# Substitutions in a minibinder against a Flavobacterium DUF1569 protein

The target is a DUF1569 domain-containing protein from an unclassified Flavobacterium.

Target sequence: MKNIFNPENNKELMERLQKLSPDSQKQWGKMTVSQMLLHCQKPLEVAEQKLVVKRGFISFLFGKMMKTKLINKGESFTQNLPTAKEFIIDTEVDFEKEKQTLKNMLEDYGLRGESVIVMATHPFFGNLSPEEWGILFYKHLDHHFTQFSV

Starting binder: NELYEYLEELEKDEDLSEQNKEIIASLAEKVKDIDEEDLDDFEFAKQLARALFEDYEERGGDEEELMKAFDMDEFEFDMLQAVVNGDDEDFV

Predicted starting complex, target first:
């Protein structure tokens, strides 16, 4: 499965990121492209322990099953899946700032690899290995880049 | 198991109505002796969701109170409700 720490997969994501513009149009959902760019940073911040999110009831009930489907069976995210309220973006967002921030994160992950992962527990999926975090990050970015036709 | 431990902590919330405490306690009792590996089973998770909604409906509960009790937003509640209604294929 594709992984954000794999050089070829990281380069693919970088190239897709560069295609985004302030005028990029969503295929579904409520976010603007700028809000999506900031939203995509939140799971990365959780893995680095820069953002703390508690596990909720739905995580304890469905999280492990969803981990198995996404990571072990290679299924894709569905549109409009639940997201932590800490990841919801409802403010005005600076496109150029957040595009550059996400670009820097992707570059950092390409250089440092799995060592960027400090947190063992995902707030929805539960325990993840560094490799599983990398697969999840790729799938999450791929989902939202596809949401904006890149 | 982690779900049981979560429910026990949740039950301690001072803002819970007695009805919501009883619903949480009922669910905790159903899972207290279940192995973690059995909680990974989607059919088992569906049974728990149905049991929760049946208990809630029998008590005449308010959806907003149930969402507050379990700290769920509207999308999380819709997901749980879809499982109860047999529309689970849409979120898997």
């Amino acid at each position: 499965m594709k992984n954000i720490f794999n050089p070829e997969n990281n380069k693919e994501l970088m190239e897709r990121l560069q295609k985004l513009s302030p005028d990029s149009q969503k295929q579904w959902g409520k976010m603007t492209v700028s809000q999506m760019l900031l939203h995509c940073q939140k799971p990365l911040e959780v893995a680095e322990q820069k953002l703390v999110v508690k596990r909720g009831f739905i995580s304890f009930l469905f999280g492990k099953m969803m981990k198995t489907k996404l990571i072990n069976k290679g299924e894709s995210f569905t549109q409009n899946l639940p997201t932590a309220k800490e990841f919801i973006i409802d403010t005005e967002v600076d496109f150029e700032k957040e595009k550059q921030t996400l670009k820097n994160m992707l570059e950092d992950y390409g250089l440092r690899g799995e060592s960027v992962i400090v947190m063992a527990t995902h707030p929805f999926f539960g325990n993840l290995s560094p490799e599983e975090w990398g697969i999840l990050f790729y799938k999450h970015l791929d989902h939202h880049f596809t949401q904006f036709s890149v | 198991n982690e779900l049981y431990e979560y429910l026990e902590e949740l039950e301690k919330d001072e803002d819970l109505s007695e009805q919501n405490k009883e619903i949480i306690a009922s669910l905790a009792e159903k899972v207290k002796d279940i192995d973690e590996e059995d909680l990974d089973d989607f059919e088992f998770a569906k049974q728990l969701a149905r049991a929760l909604f049946e208990d809630y409906e029998e008590r005449g509960g308010d959806e907003e109170e149930l969402m507050k009790a379990f700290d769920m937003d509207e999308f999380e509640f819709d997901m749980l409700q879809a499982v109860v209604n047999g529309d689970d294929e849409d979120f898997v």

All structures and binding outcomes here are computed, not measured.

## L7Q

Q: L7, in the binder's first helix, rests against target F57. What does glutamine do there?

A: Predicted affinity decreases sharply, and no reliable complex emerges. A polar amide is probably a poor partner for the aromatic ring. The starting design remains the reference, the best so far.

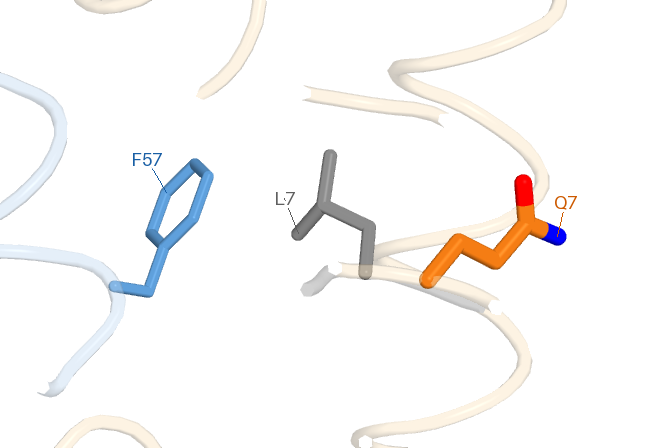
L7Q beside target F57, with the old side chain gray, the new one orange and the target blue. Dashes in these pictures mark polar contacts in a single prediction; some don't hold up in repeat predictions, and the text doesn't count them.

## L3E and E76Y

Q: Binder L3 touches target F57 and F60, while E76 in helix 6 touches target I58. What if both change?

A: The pair is predicted to be very damaging, leaving the binder's placement uncertain. A charge beside two phenylalanines may be costly, though the bulky tyrosine could also contribute.

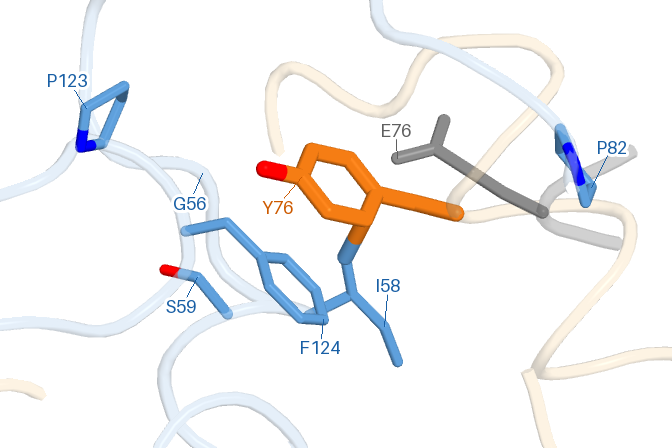
E76Y with target I58, P82 and F124.

## Y6F

Q: Binder Y6 lies against target G56, F57 and F60 and hydrogen-bonds to the F57 backbone. Does its hydroxyl matter?

A: Removing it is predicted to be harmless, and the reference stays. Phenylalanine loses the bond but keeps the packing, suggesting that the ring matters more.

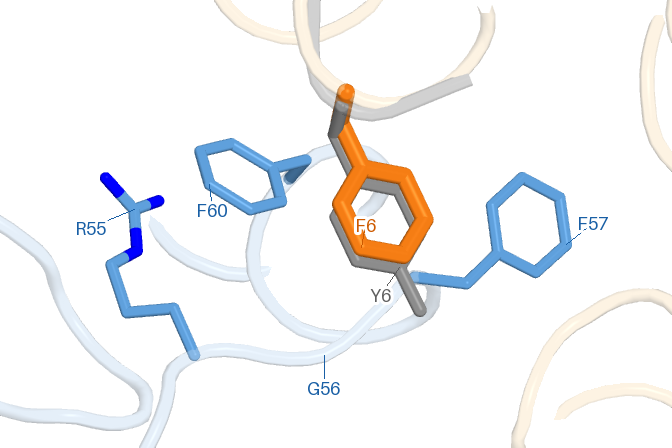
Y6F with target R55, G56, F57 and F60.

## E2D and E76Q

Q: Binder E2 forms a salt bridge with target R55 and touches target F60; binder E76 meets target I58. What if the first is shortened and the second neutralized?

A: Predicted affinity is about the same, so neither is kept. Both still pack as before, and the salt bridge, now lost, appears dispensable here.

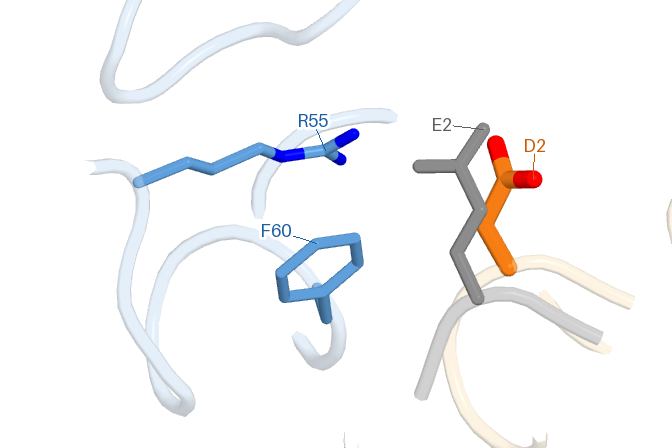
E2D with target R55 and F60.

## Y6K and L39K

Q: Binder Y6 covers target G56, F57 and F60, while L39 in helix 3 grazes target L61. How do two lysines fare?

A: They are expected to reduce affinity greatly, and no dependable binding arrangement is found. Charged side chains probably suit this hydrophobic patch poorly, but either could be responsible.

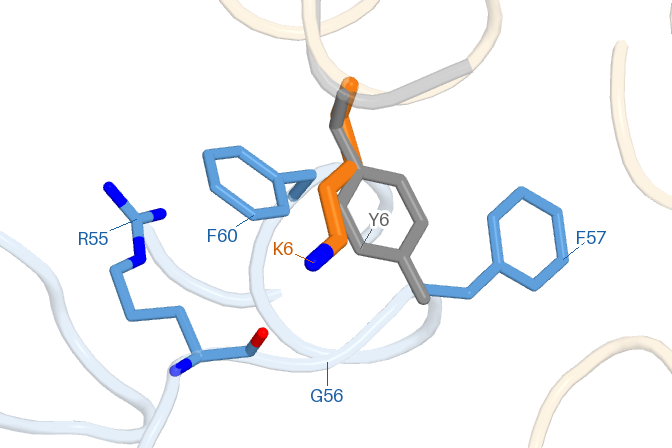
Y6K, overlaid on the earlier pose, with target R55, G56, F57 and F60.

## L27F and F70L

Q: Binder L27 in helix 2 and F70 in helix 5 both contact target F57. What happens when they trade side chains?

A: Predicted affinity increases, making this candidate the reference. Both still touch F57. Binder A49 gains contact with target F62, while binder D40 loses its hydrogen bond to the target M65 backbone. The swap may fit the hydrophobic pocket better around F57.

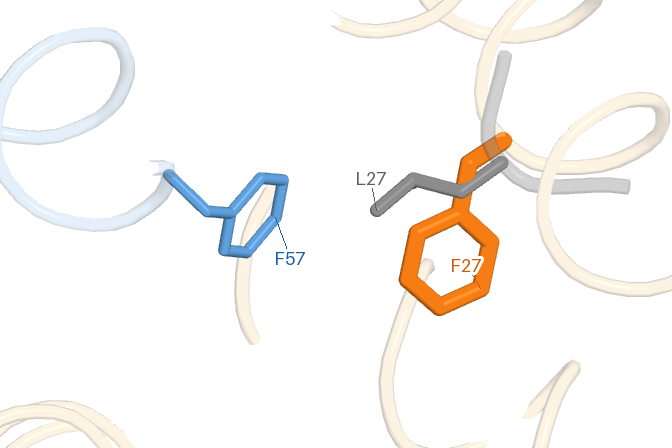
L27F beside target F57.

## L48M and V92I

Q: Binder L48 in helix 4 meets target L61, and the terminal V92 brushes target M66, F77, T78 and L81. What do other hydrophobic residues do?

A: They are predicted to be tolerated, without displacing the reference. M48 keeps its partner, while I92 lies against target F62, M65 and M66 and bonds through its backbone to target K69. Contacts from a possibly mobile tail may add little.

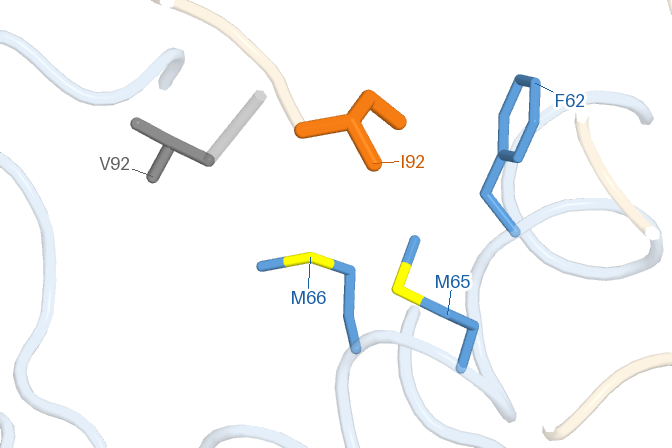
V92I, with the old binder overlaid on the new pose, near target F62, M65 and M66.

## D40A

Q: Binder D40, in helix 3, leans on target K64. What comes of trimming it to alanine?

A: The substitution is predicted to strengthen binding and is carried forward. A40 still touches K64, so contacts do not explain the gain. Alanine's greater preference for helices might.

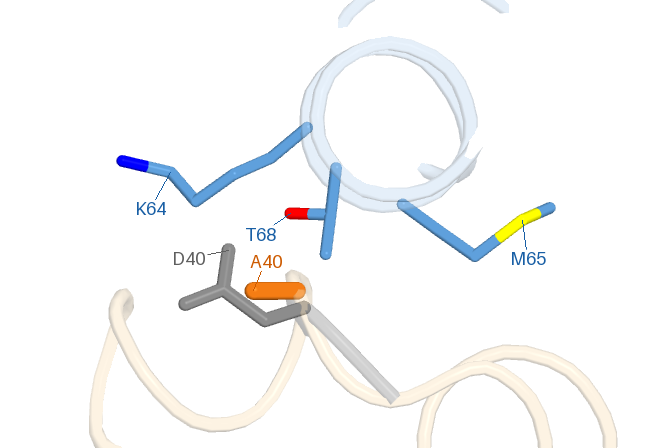
D40A with target K64, M65 and T68.

## F75S and M79F

Q: In binder helix 6, F75 now touches target I88, and M79 touches target I58, F62, P82 and F124. What if the first shrinks and the second becomes aromatic?

A: Together they are expected to enhance affinity, and both join the reference. S75 hydrogen-bonds to the target T83 backbone. F79 keeps methionine's partners and adds target M66, N80 and L81, while binder D88 gains a salt bridge with target K69. The ring plausibly fills a hydrophobic hollow while serine secures its edge, though their effects cannot be separated.

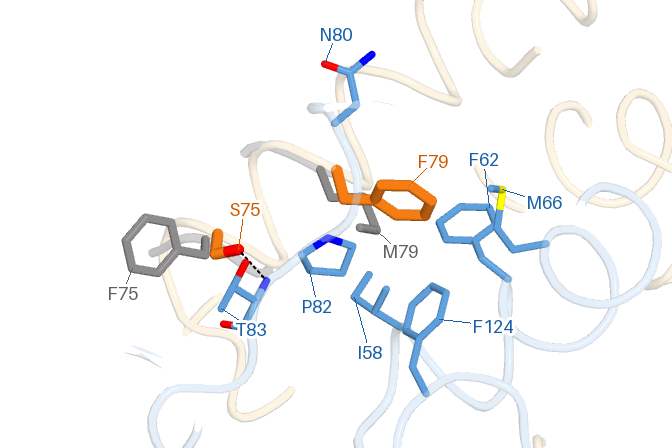
M79F and F75S with target F62, M66, P82, T83 and F124.

## E37W and L80A

Q: Binder E37 in helix 3 skims target K64, and L80 in helix 6 sits against target F62. What follows from enlarging one and trimming the other?

A: Predicted affinity decreases steeply. W37 packs against K64 and forms a backbone hydrogen bond to it, but A80 leaves F62 and only grazes target I58. Binder L3 and L7 also lose target F57, so disrupted hydrophobic packing is a likely cause.

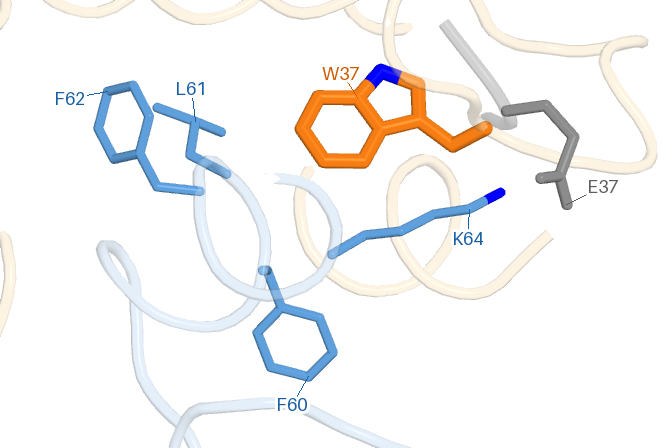
E37W with target F60, L61, F62 and K64.

## A40L and A49T

Q: Binder A40 touches target K64, and A49 in helix 4 touches target F62. How do larger residues fare?

A: This candidate is predicted to weaken binding. L40 stays on K64, T49 shifts to target L61, and hydrogen bonds to the target M65 and T83 backbones disappear. Added bulk at either site may nudge the binder out of position.

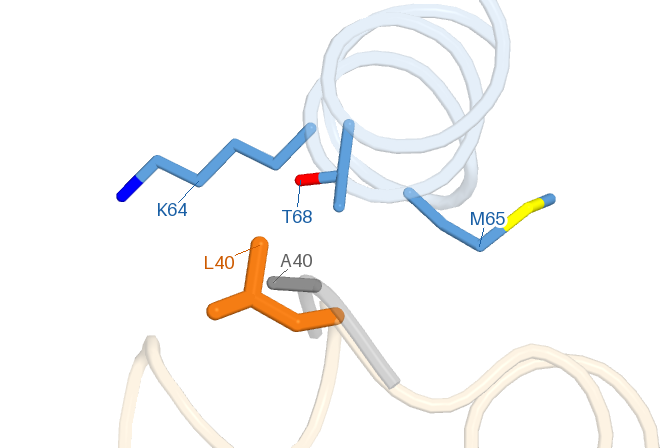
A40L with target K64, M65 and T68.

## E36F and F42T

Q: Binder E36 in helix 3 lightly contacts target K64, and F42 in helix 4 rests on target M65. What if one gains a ring and the other loses one?

A: The combination is predicted to be harmful. F36 hardly reaches target F60 and K64, while T42 still meets M65. Binder S75 loses its hydrogen bond and binder F79 loses target L81 and F124, suggesting a disturbance that spreads to helix 6.

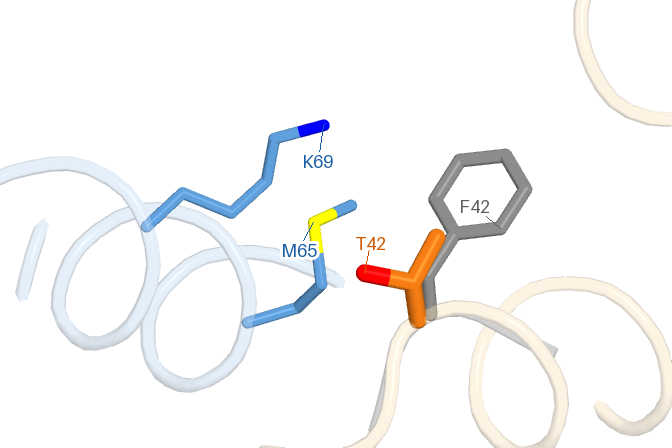
F42T with target M65 and K69.

## D73N and G86A

Q: Binder loop residues D73 and G86 have no consistent target contact. Does changing them matter?

A: The pair is predicted to be advantageous and enters the reference. N73 hydrogen-bonds to the target T83 backbone, A86 makes no steady contact, and binder D88 loses its bonds to target K69. Unlike aspartate, asparagine has a side chain that donates hydrogen bonds, which may explain the gain, although alanine could also stiffen its loop.

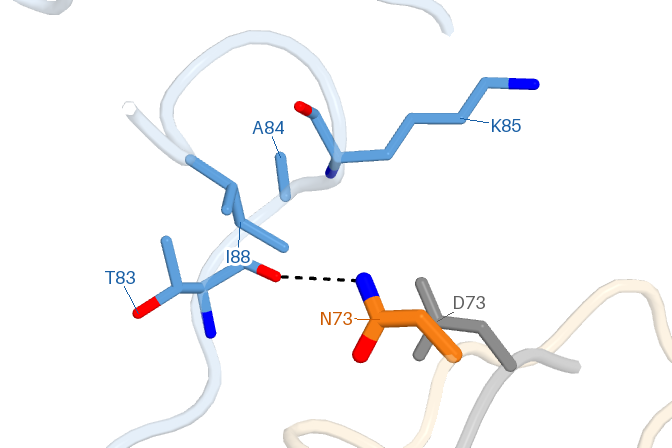
D73N with target T83, A84, K85 and I88.

## E2D and V83A

Q: Binder E2 contacts target R55 and F60, and V83 in helix 6 meets target F62. What if both are shortened?

A: Predicted affinity decreases. D2 loses the R55 salt bridge, while A83 still touches F62. Since E2D appeared tolerated earlier, thinner packing at binder position 83 is the likelier cause, though it is not tested alone.

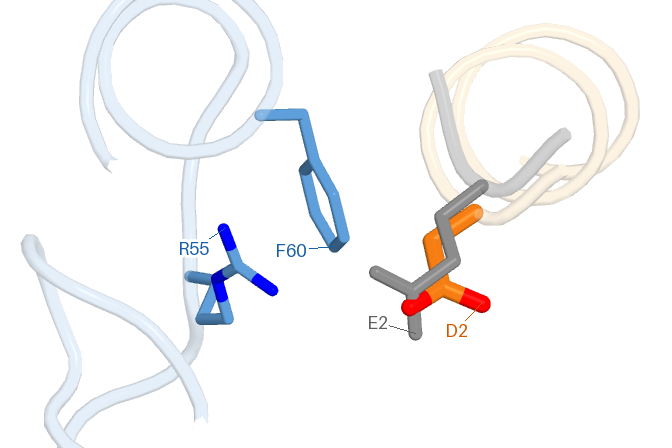
E2D beside target R55 and F60.

## L39V and F79N

Q: Binder L39 shares a backbone hydrogen bond with target M65, and binder F79 nestles among target F62, M66, L81, P82 and F124. What do valine and asparagine do?

A: They are predicted to weaken binding severely. V39 loses the bond, N79 merely brushes P82, and both hydrogen bonds to target T83 vanish. A small polar residue probably cannot fill the hollow, and valine may also distort helix 3.

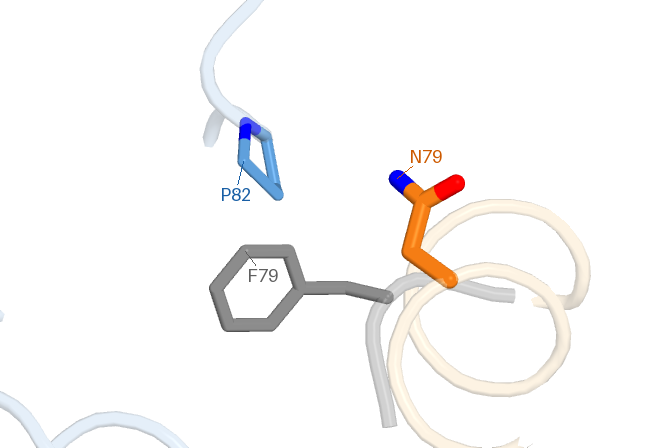
F79N, with the old binder overlaid on the new pose, near target P82.

## A25S

Q: Binder A25, in helix 2, has no regular partner on the target. What does serine change?

A: Predicted affinity holds roughly steady, and the reference stands. S25 finds no partner either. Binder Y6 loses its hydrogen bond, again suggesting that this bond contributes little.

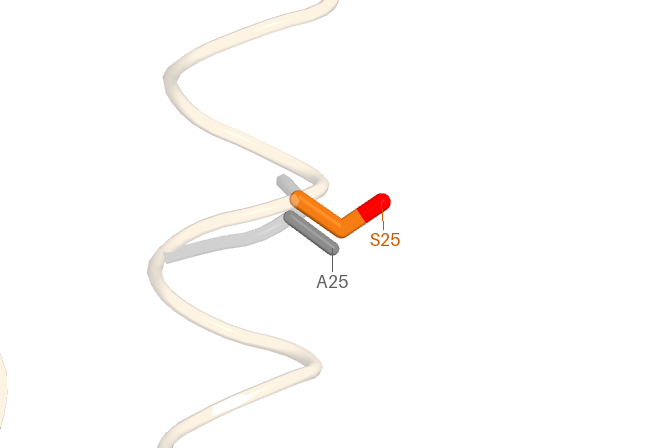
A25S, with no target residue near enough to show.

## S75L and F79V

Q: Binder S75 bonds to the target T83 backbone, and binder F79 contacts target F62, M66, L81, P82 and F124. How does an aliphatic pair compare?

A: It is expected to reduce affinity. L75 trades the bond for packing against target K85 and I88, V79 reaches only target I58 and P82, and binder N73 also loses its bond. Hydrophobicity alone seems not to replace a large ring and a hydrogen-bond donor.

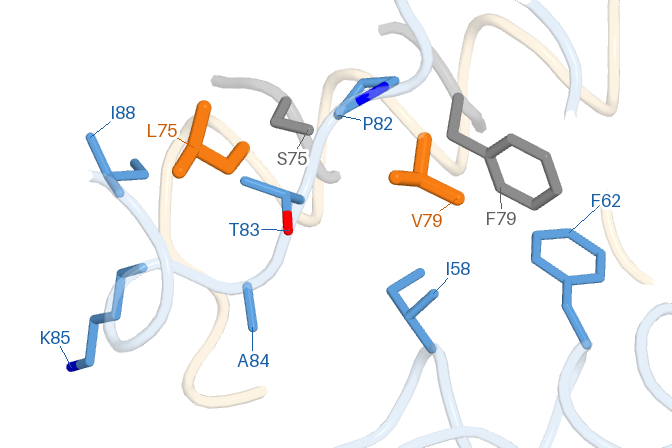
F79V and S75L with target I58, P82, T83, K85 and I88.

## N1S and R50K

Q: Neither the binder's terminal N1 nor R50 in helix 4 steadily touches the target. What do conservative substitutions do?

A: They are predicted to be harmless but are not kept. Neither new residue engages the target, which probably explains the lack of change.

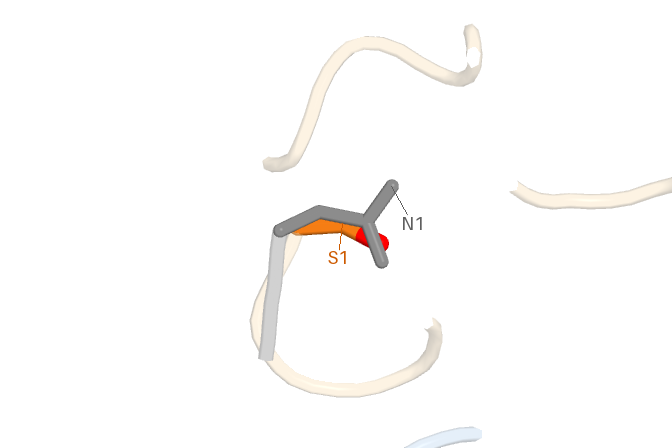
N1S, with no target residue close enough to draw.

## The final design and what the target wants

The best design carries L27F, D40A, F70L, D73N, F75S, M79F and G86A. It is predicted to bind far better than the start, with a confidently modelled interface.

Final binder: NELYEYLEELEKDEDLSEQNKEIIASFAEKVKDIDEEDLADFEFAKQLARALFEDYEERGGDEEELMKALDMNESEFDFLQAVVNADDEDFV

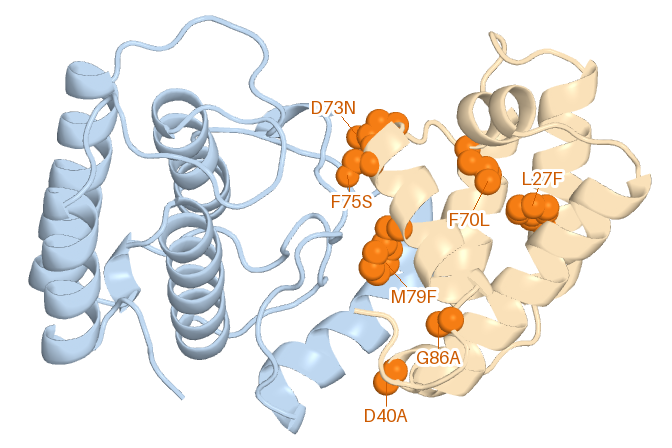
The final complex, with the target pale blue, the binder pale orange and substituted side chains as orange spheres.

The predictions favor hydrophobic cover for the target helix spanning F57 to M66. Binder L3, L7, F27, L70 and an aromatic residue at position 6 surround target F57, while binder A45, A49, L80 and V83 meet target F62. They also favor a large ring at binder position 79, small hydrogen-bond donors at 73 and 75 facing the target T83 backbone, and alanine at binder position 40.

The predictions argue against polar or charged replacements at binder positions 3, 6 and 7, smaller residues at 42, 79, 80 and 83, and added bulk at 40 and 49. Most of these lessons come from paired substitutions, so each position's share remains uncertain.